Minibinder design against an AraC effector-binding domain

The target is an AraC effector-binding domain-containing protein from Bacillales, possibly one domain of it: MGDFGTNHEKGDGEMNSRIEEMNRFSIVGVKKRVNTKQAFDSIPTIWAQASEQGLFDQLFEIGSFDHKVRGLLGVCSGGNFGKNEEFDYILAIASNQEPSEGMVKMDFPDSTWIVFEVPGPPALQEAWDYFYSDWIPNSPYELANLPAIECYLPIEENKNELWIPISNKE

The starting design is a minibinder of 65 residues: MKEKRKELIRAMTEAYNSGDFDEFEKLYEEFKKLSRENLEDILHLPFLGGSDLQAKIKRKLEESQ

Predicted starting complex, target first:
């Protein structure tokens, strides 16, 4: 029998999500070393510098806009989901093209993802909170050892996506 | 405390989506303070990935219309 509890205002309907199975794919972009405790200041600076340097237009020229991992991407690599003192931040786009001078290519294997859709960039934090406090503890999955991806979609969509890698529990 | 964080995130989202970027930046400064005061939340936080710059990008895209 289904659950009819009246206390579910914060529950299932609060966060749009889906599971995506992905064949291997690549992203191309710029990589910067970031101190975890300074990330709330460092990462906005990376984006501001990218804007000033015309990076967004360069990324859009090489991007695969039919790709499921859409938009401008923020990827934290090597940070162990915030537990390491520092990490690499990659500002990128999904692309199969070879990187230009000063850019890197990062490859992702066949992988499974929980994807949260949120109404705008600040709400990505709410998706992370929900993932740790509710979604993952009540799922048959655990975090996979791959970077999460924050997808910054065109302003007209009023939507961003958080892609978190998952695998079956052993 | 989790209620304050959630309300602040919601307010930031509303300010960002309505184009009130001065209010967004003010709220973001409050959000950074709250995150630092709660170290456990900092350790579980991924990064907003350029939220301040995203506000500037949204503003510029609106101007090109």

The binder has three helices and a loop joining the second to the third. At the start, helix 1 lies along the target's Pro119 to Asp129 stretch, and helix 2 meets target Phe40 and Asp41. The loop reaches target Phe40, Ile43, Pro122 and Tyr132, while helix 3 rests against target Trp47, Phe56 and Ile155. All structures and outcomes here are computed, with no laboratory measurement behind them.

Each round makes one edit to the parent sequence, meaning the best design so far, and is compared with it. Edits always refer to binder positions.

Round 1. L61W changes Leu61 in binder helix 3, which has no steady contact with the target. The edit leaves the binder's predicted hold on the target about as it was. Tryptophan finds no lasting partner either, so its larger ring probably buries little extra surface. The parent sequence stays.

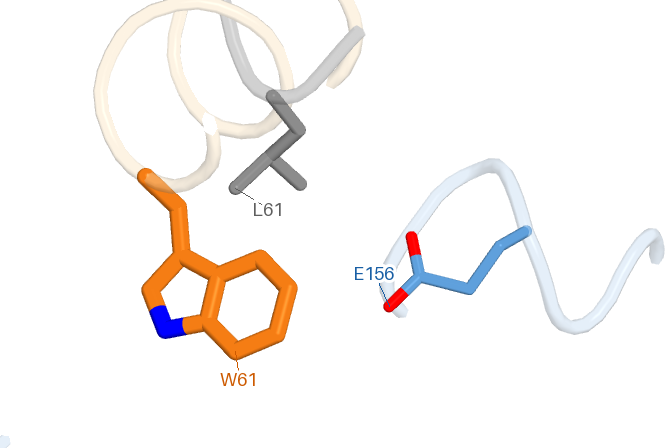
L61W near target Glu156, with the old binder laid onto the new pose, the old side chain in gray, the new one in orange and target residues in blue. Only one of the repeated predictions is pictured each time, with dashes for its possible hydrogen bonds; the description keeps to bonds found in a majority of the models.

Round 2. I57M replaces Ile57 in helix 3, which rests against target Trp47 and Phe56. Predicted affinity improves. The pose shifts, and methionine touches target Ile155 instead. Binder Ile9, Tyr16 and Leu39 gain contacts with target Pro122, Gly120 and Lys37 respectively, while some others lapse, including binder Leu53 with target Trp47. A flexible, unbranched side chain may let the whole binder settle differently, so the gain need not come from the Ile155 contact itself. I57M is carried forward.

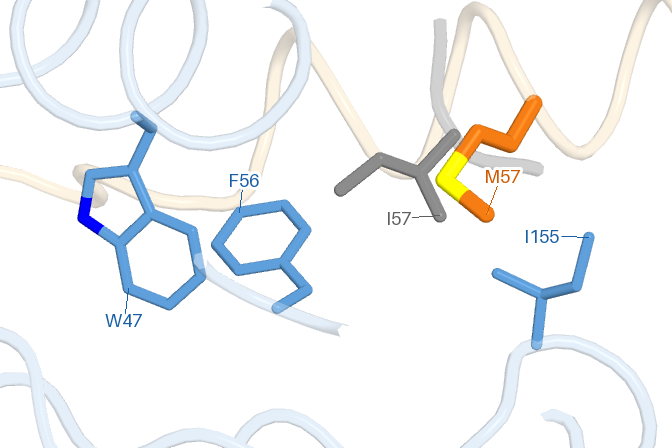
I57M with target Trp47, Phe56 and Ile155.

Round 3. G49V adds a side chain at loop residue Gly49, whose backbone hydrogen-bonds to target Tyr152. Binding is expected to decrease relative to the parent sequence. Valine meets target Ile43, but the hydrogen bond is gone, as is the contact of binder Phe31 with target Phe40. The loop may need glycine's small size or backbone freedom here. The edit is dropped.

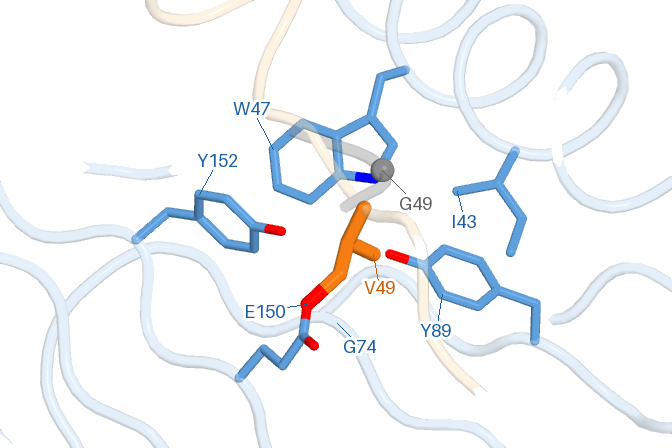
G49V with target Ile43, Trp47, Tyr89, Glu150 and Tyr152.

Round 4. G50A alters the next loop residue, Gly50, which also has a backbone hydrogen bond to target Tyr152. The edit has essentially no effect on predicted binding. The new methyl group lies against target Trp47 and Tyr152, but the hydrogen bond disappears and binder Phe47 loses target Cys76. These gains and losses plausibly cancel, and the parent sequence is unchanged.

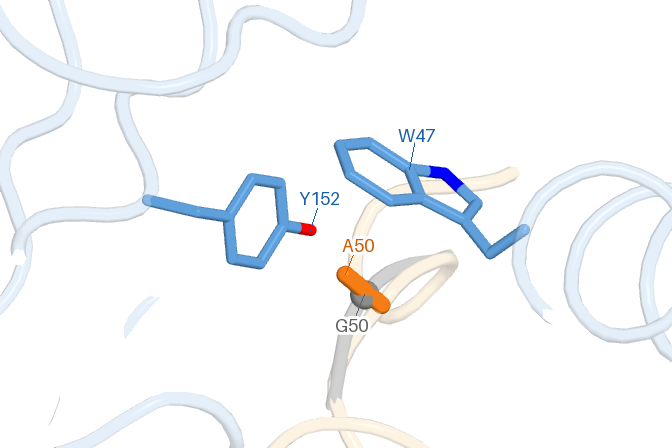
G50A with target Trp47 and Tyr152.

Round 5. L43F swaps loop residue Leu43, which touches target Tyr132, for an aromatic one. The modelled grip on the target stays much the same. Phenylalanine touches the same tyrosine and gains no new partner, which suggests that more hydrophobic surface offers little here. The edit is not kept.

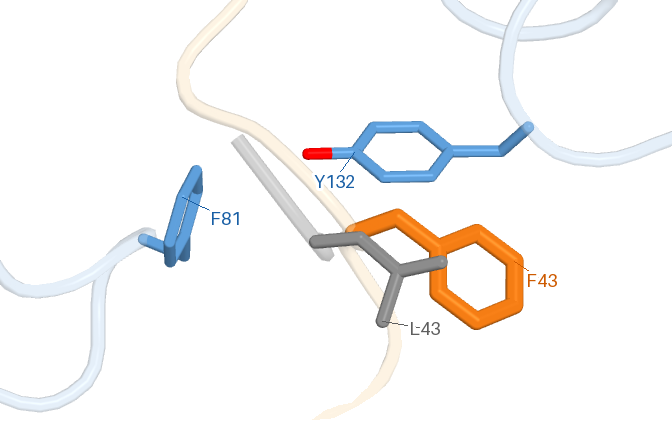
L43F with target Phe81 and Tyr132.

Round 6. G50I returns to binder Gly50 and its backbone hydrogen bond with target Tyr152. Predicted affinity worsens sharply. Isoleucine reaches target Trp47 and Tyr152, as alanine does, and the hydrogen bond is lost. Helix 1 also gives up contacts, including the salt bridge from binder Arg10 to target Glu126. A bulky, branched side chain probably cannot fit against these rings without disturbing the rest of the binder. The parent sequence stays.

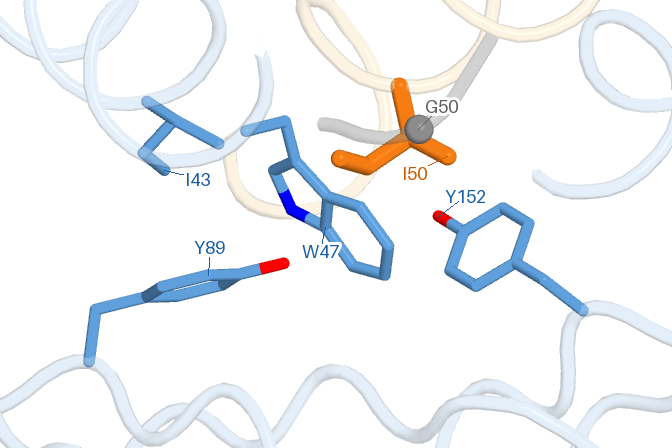
G50I with target Ile43, Trp47, Tyr89 and Tyr152.

Round 7. F47Y adds a hydroxyl to loop residue Phe47, which nestles among target Ala39, Phe40, Ile43, Cys76 and Phe87. Binding is predicted to fall below that of the parent sequence. The pose shifts, and tyrosine touches only target Ile43 and Pro44. The pocket is nonpolar, and burying a hydroxyl without a hydrogen-bond partner is costly, which likely explains why the ring moves. The edit is dropped.

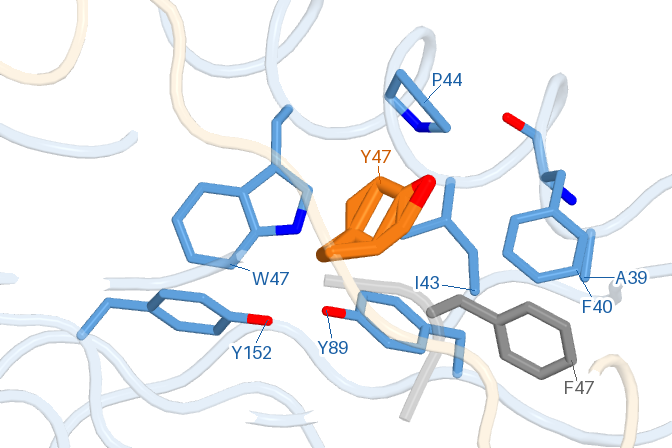
F47Y with target Ala39, Phe40, Ile43 and Pro44, with the old binder laid onto the new pose.

Round 8. H44E puts a negative charge in place of loop residue His44, which lies against target Trp128 and Tyr132. The edit makes little difference to computed binding. Glutamate keeps Tyr132, forms a salt bridge with target Lys83, and engages target Phe81 through both packing and a hydrogen bond between backbones. It loses Trp128, and its binder neighbours Leu43 and Leu45 each lose a contact. The new interactions seem only to replace the old ones, and the edit is not kept.

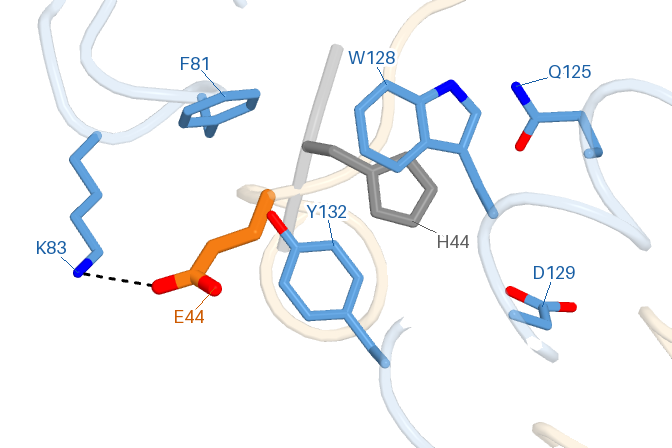
H44E with target Phe81, Lys83, Trp128 and Tyr132.

Round 9. L43N makes binder Leu43, the loop residue beside target Tyr132, smaller and polar. The predicted hold is tighter than that of the parent sequence. Asparagine still touches Tyr132, so its own contacts do not explain the result. Elsewhere, binder Pro46 gains target Phe40, binder Phe31 moves from target Phe40 to Gln125, and helix 1 sheds some contacts. Asparagine is common in turns and may favor a loop shape that fits better. L43N joins I57M in the parent sequence.

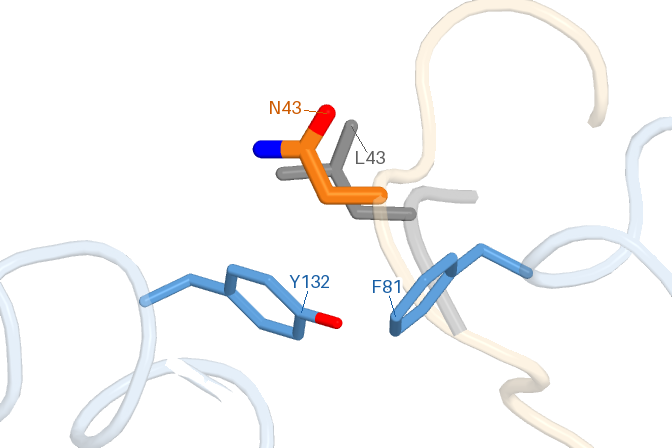
L43N with target Phe81 and Tyr132.

Round 10. F47Y is tried on the new parent sequence, where binder Phe47 fills the same pocket and also has a backbone hydrogen bond to target Gln125. Predicted affinity worsens. Tyrosine keeps that bond and the Cys76 contact, but leaves target Ala39, Phe40, Ile43 and Phe87 for Trp128 and Glu150. The ring ends up somewhere different from round 7, yet both results suggest that the pocket does not accept the hydroxyl. Phe47 stays.

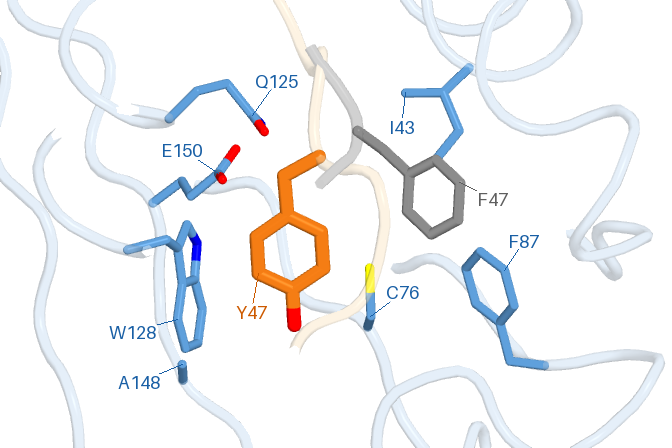
F47Y with target Ile43, Cys76, Phe87, Gln125, Trp128 and Glu150.

Round 11. I9L moves the side-chain branch of Ile9 in helix 1, which contacts target Gln125 and Glu126. Binding is expected to decrease. Leucine keeps both partners and adds target Pro122, but binder Thr13 loses its contact with target Pro119, and binder Asn17 loses its hydrogen bond to that proline's backbone. The different shape may nudge the helix enough to loosen its far end. The edit is dropped.

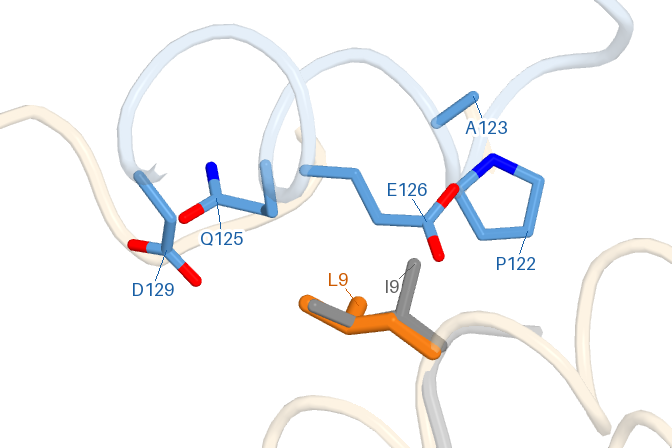
I9L with target Pro122, Gln125 and Glu126.

Round 12. L48A trims loop residue Leu48, which touches target Gln125. The edit has no clear effect on predicted binding. Alanine gives up that contact and forms a backbone hydrogen bond to target Glu150, while binder Phe31 and Leu39 take over from Pro46 against target Phe40. The leucine side chain appears dispensable, or at least easily compensated for. The parent sequence is unchanged.

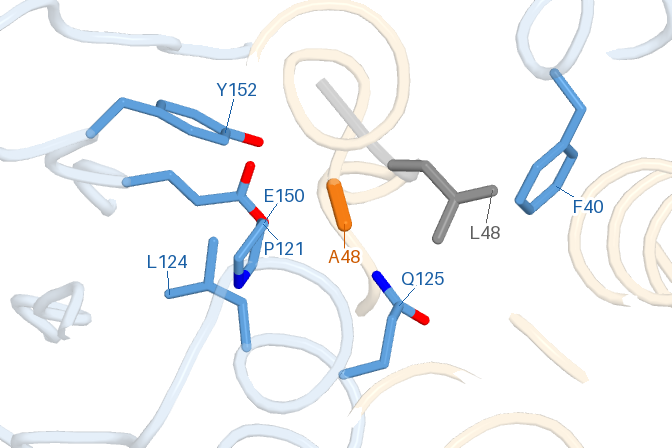
L48A with target Phe40, Gln125 and Glu150.

Round 13. M12V shortens Met12 in helix 1, which leans on target Pro122. The modelled hold on the target loosens. Valine still reaches Pro122, and binder Ile9 and Tyr16 now touch it too. However, binder Thr13 trades target Pro119 for a hydrogen bond to Glu126, and binder Lys32 loses its salt bridge with target Asp41. Methionine's length and flexibility may be what seats the helix over the proline. Met12 stays.

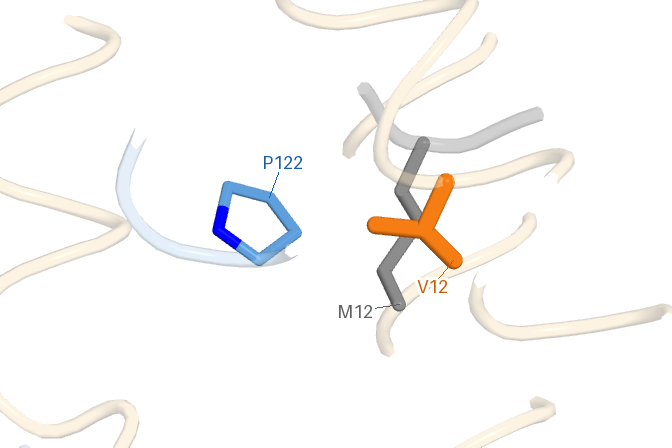
M12V with target Pro122.

Round 14. Y16A removes the ring of Tyr16 in helix 1, which covers target Gly120 and Pro121. Predicted affinity drops steeply. The variant cannot be placed reliably on the target, so its contacts are unknown. Aromatic rings stack well against proline and the exposed backbone of glycine, and this ring probably anchors the helix. The edit is dropped.

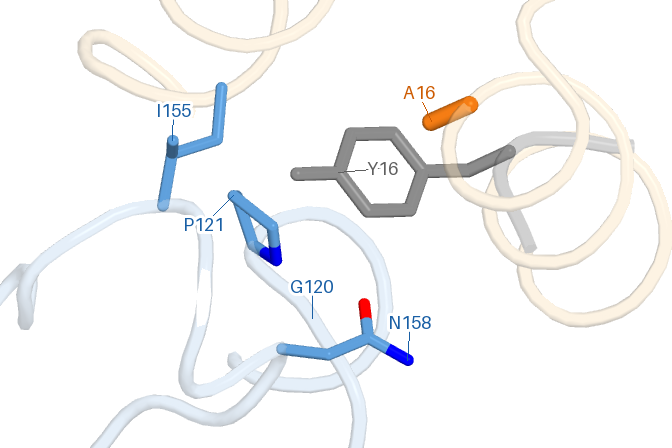
Y16A with target Gly120 and Pro121.

Round 15. M12Y puts a ring in place of binder Met12, the residue against target Pro122. Binding is expected to fall far below that of the parent sequence. Tyrosine touches Pro122 and hydrogen-bonds to its backbone, but binder Thr13 and Asn17 both let go of target Pro119, and binder Tyr16 loses target Gly120. Together with valine, this suggests that a side chain of another shape, smaller or larger, unsettles helix 1. The edit is not kept.

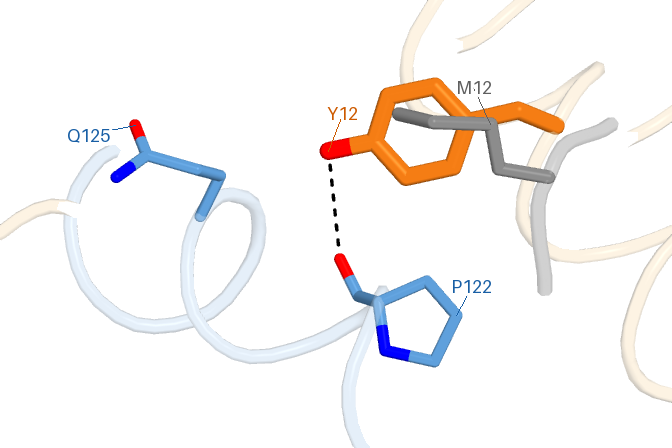
M12Y with target Pro122 and Gln125.

Round 16. G50A is tried again, now with Asn43 in the binder loop, where Gly50 still hydrogen-bonds through its backbone to target Tyr152. The edit improves predicted binding. Alanine fits against target Trp47 and Tyr152 and this time keeps the hydrogen bond. Binder His44 also gains a hydrogen bond to target Gln125, and binder Arg36 reaches target Phe40. L43N is the only sequence difference from round 4, so it may arrange the loop to take the methyl group without giving up the bond. G50A is carried forward.

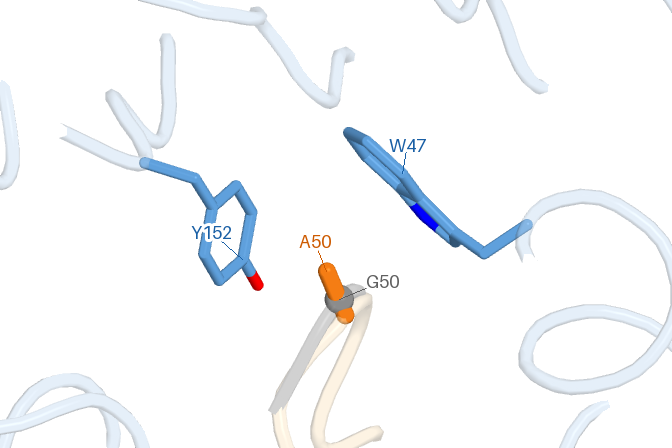
G50A with target Trp47 and Tyr152.

Round 17. G49A adds a methyl group to binder Gly49, which in this parent sequence only grazes target Ile43, Pro44, Trp47, Tyr89, Glu150 and Tyr152. The predicted hold becomes much looser. Alanine makes a backbone hydrogen bond to Tyr152, but binder His44 and Phe47 lose theirs to target Gln125, and binder Pro46 leaves target Phe40. As with valine, a side chain here seems to distort the loop, through either crowding or restricted backbone angles. Gly49 stays.

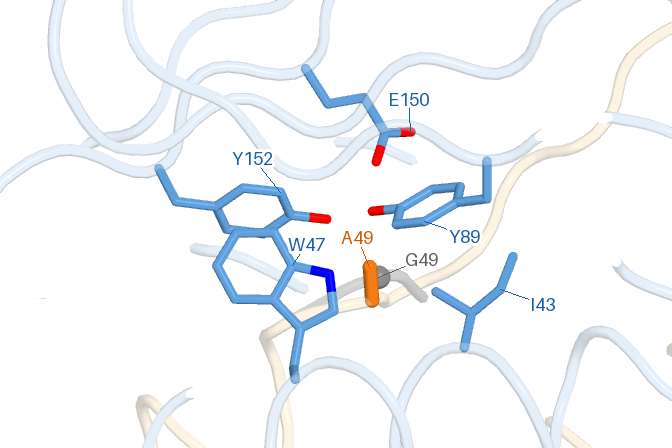
G49A with target Ile43, Trp47, Tyr89, Glu150 and Tyr152.

Round 18. H44E revisits binder His44, which now hydrogen-bonds to target Gln125 and touches target Trp128, Asp129 and Tyr132. Computed affinity worsens. Glutamate keeps only the two aromatic partners, and the Lys83 salt bridge of round 8 does not appear. Binder Phe47 loses its bond to target Gln125, and binder Arg10 its salt bridge with target Glu126. Histidine probably has more to lose in this loop arrangement, and a negative charge near target Asp129 may add to the cost. The edit is dropped.

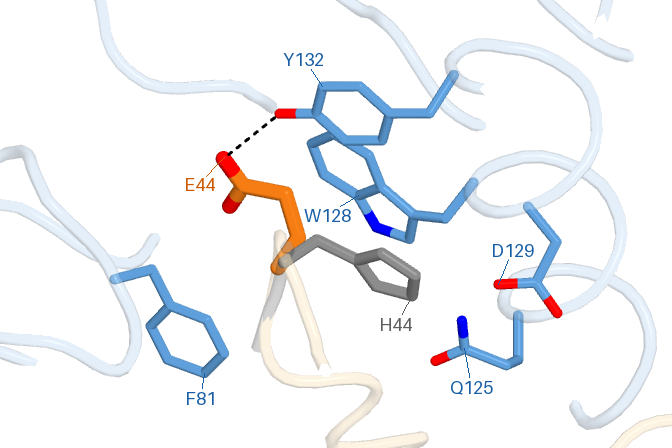
H44E with target Gln125, Trp128, Asp129 and Tyr132.

The best design overall carries L43N, G50A and I57M. It is predicted to bind far better than the starting design, and its interface is modelled with confidence.

Final sequence: MKEKRKELIRAMTEAYNSGDFDEFEKLYEEFKKLSRENLEDINHLPFLGASDLQAKMKRKLEESQ

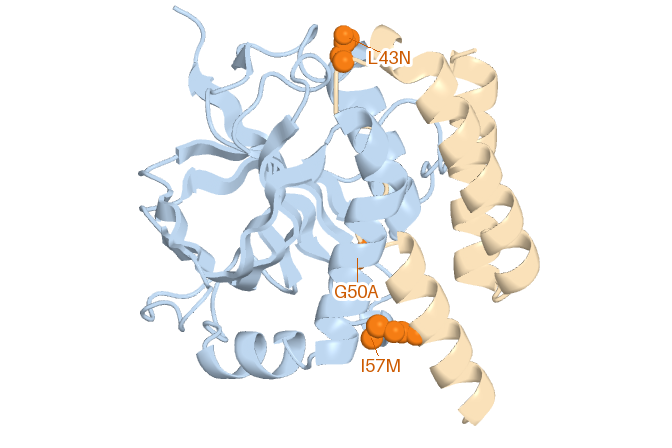
The whole final complex, with the target in pale blue, the binder in pale orange and the side chains that differ from the start as orange spheres.

For this target, the predictions favor a closely fitted binder loop. It should have phenylalanine at 47 for the nonpolar pocket around target Ala39, Phe40, Ile43 and Phe87, and glycine at 49. A small alanine at 50 suits target Trp47 and Tyr152, with a gain seen only once asparagine is at 43. In that setting, histidine at 44 is preferred to glutamate beside target Gln125 and Asp129.

In binder helix 1, the predictions favor an aromatic Tyr16 over target Gly120 and Pro121, a flexible Met12 against target Pro122, and isoleucine over leucine at 9. Edits at 9 and 12 that pull binder Thr13 away from target Pro119 all lower predicted binding. In helix 3, methionine is favored at 57, perhaps through the overall pose, since it has no steady target contact in the final model. That model also has salt bridges from binder Arg5, Arg10, Lys32 and Arg36 to the target's acidic residues, though no edit tests these positions.

Extra bulk at binder positions 43 and 61 brings no predicted gain, and 48 tolerates trimming. The changes the predictions argue against most are a hydroxyl on the ring at 47, a side chain at 49, a large branched residue at 50, a branched or aromatic residue at 12, and removal of the ring at 16.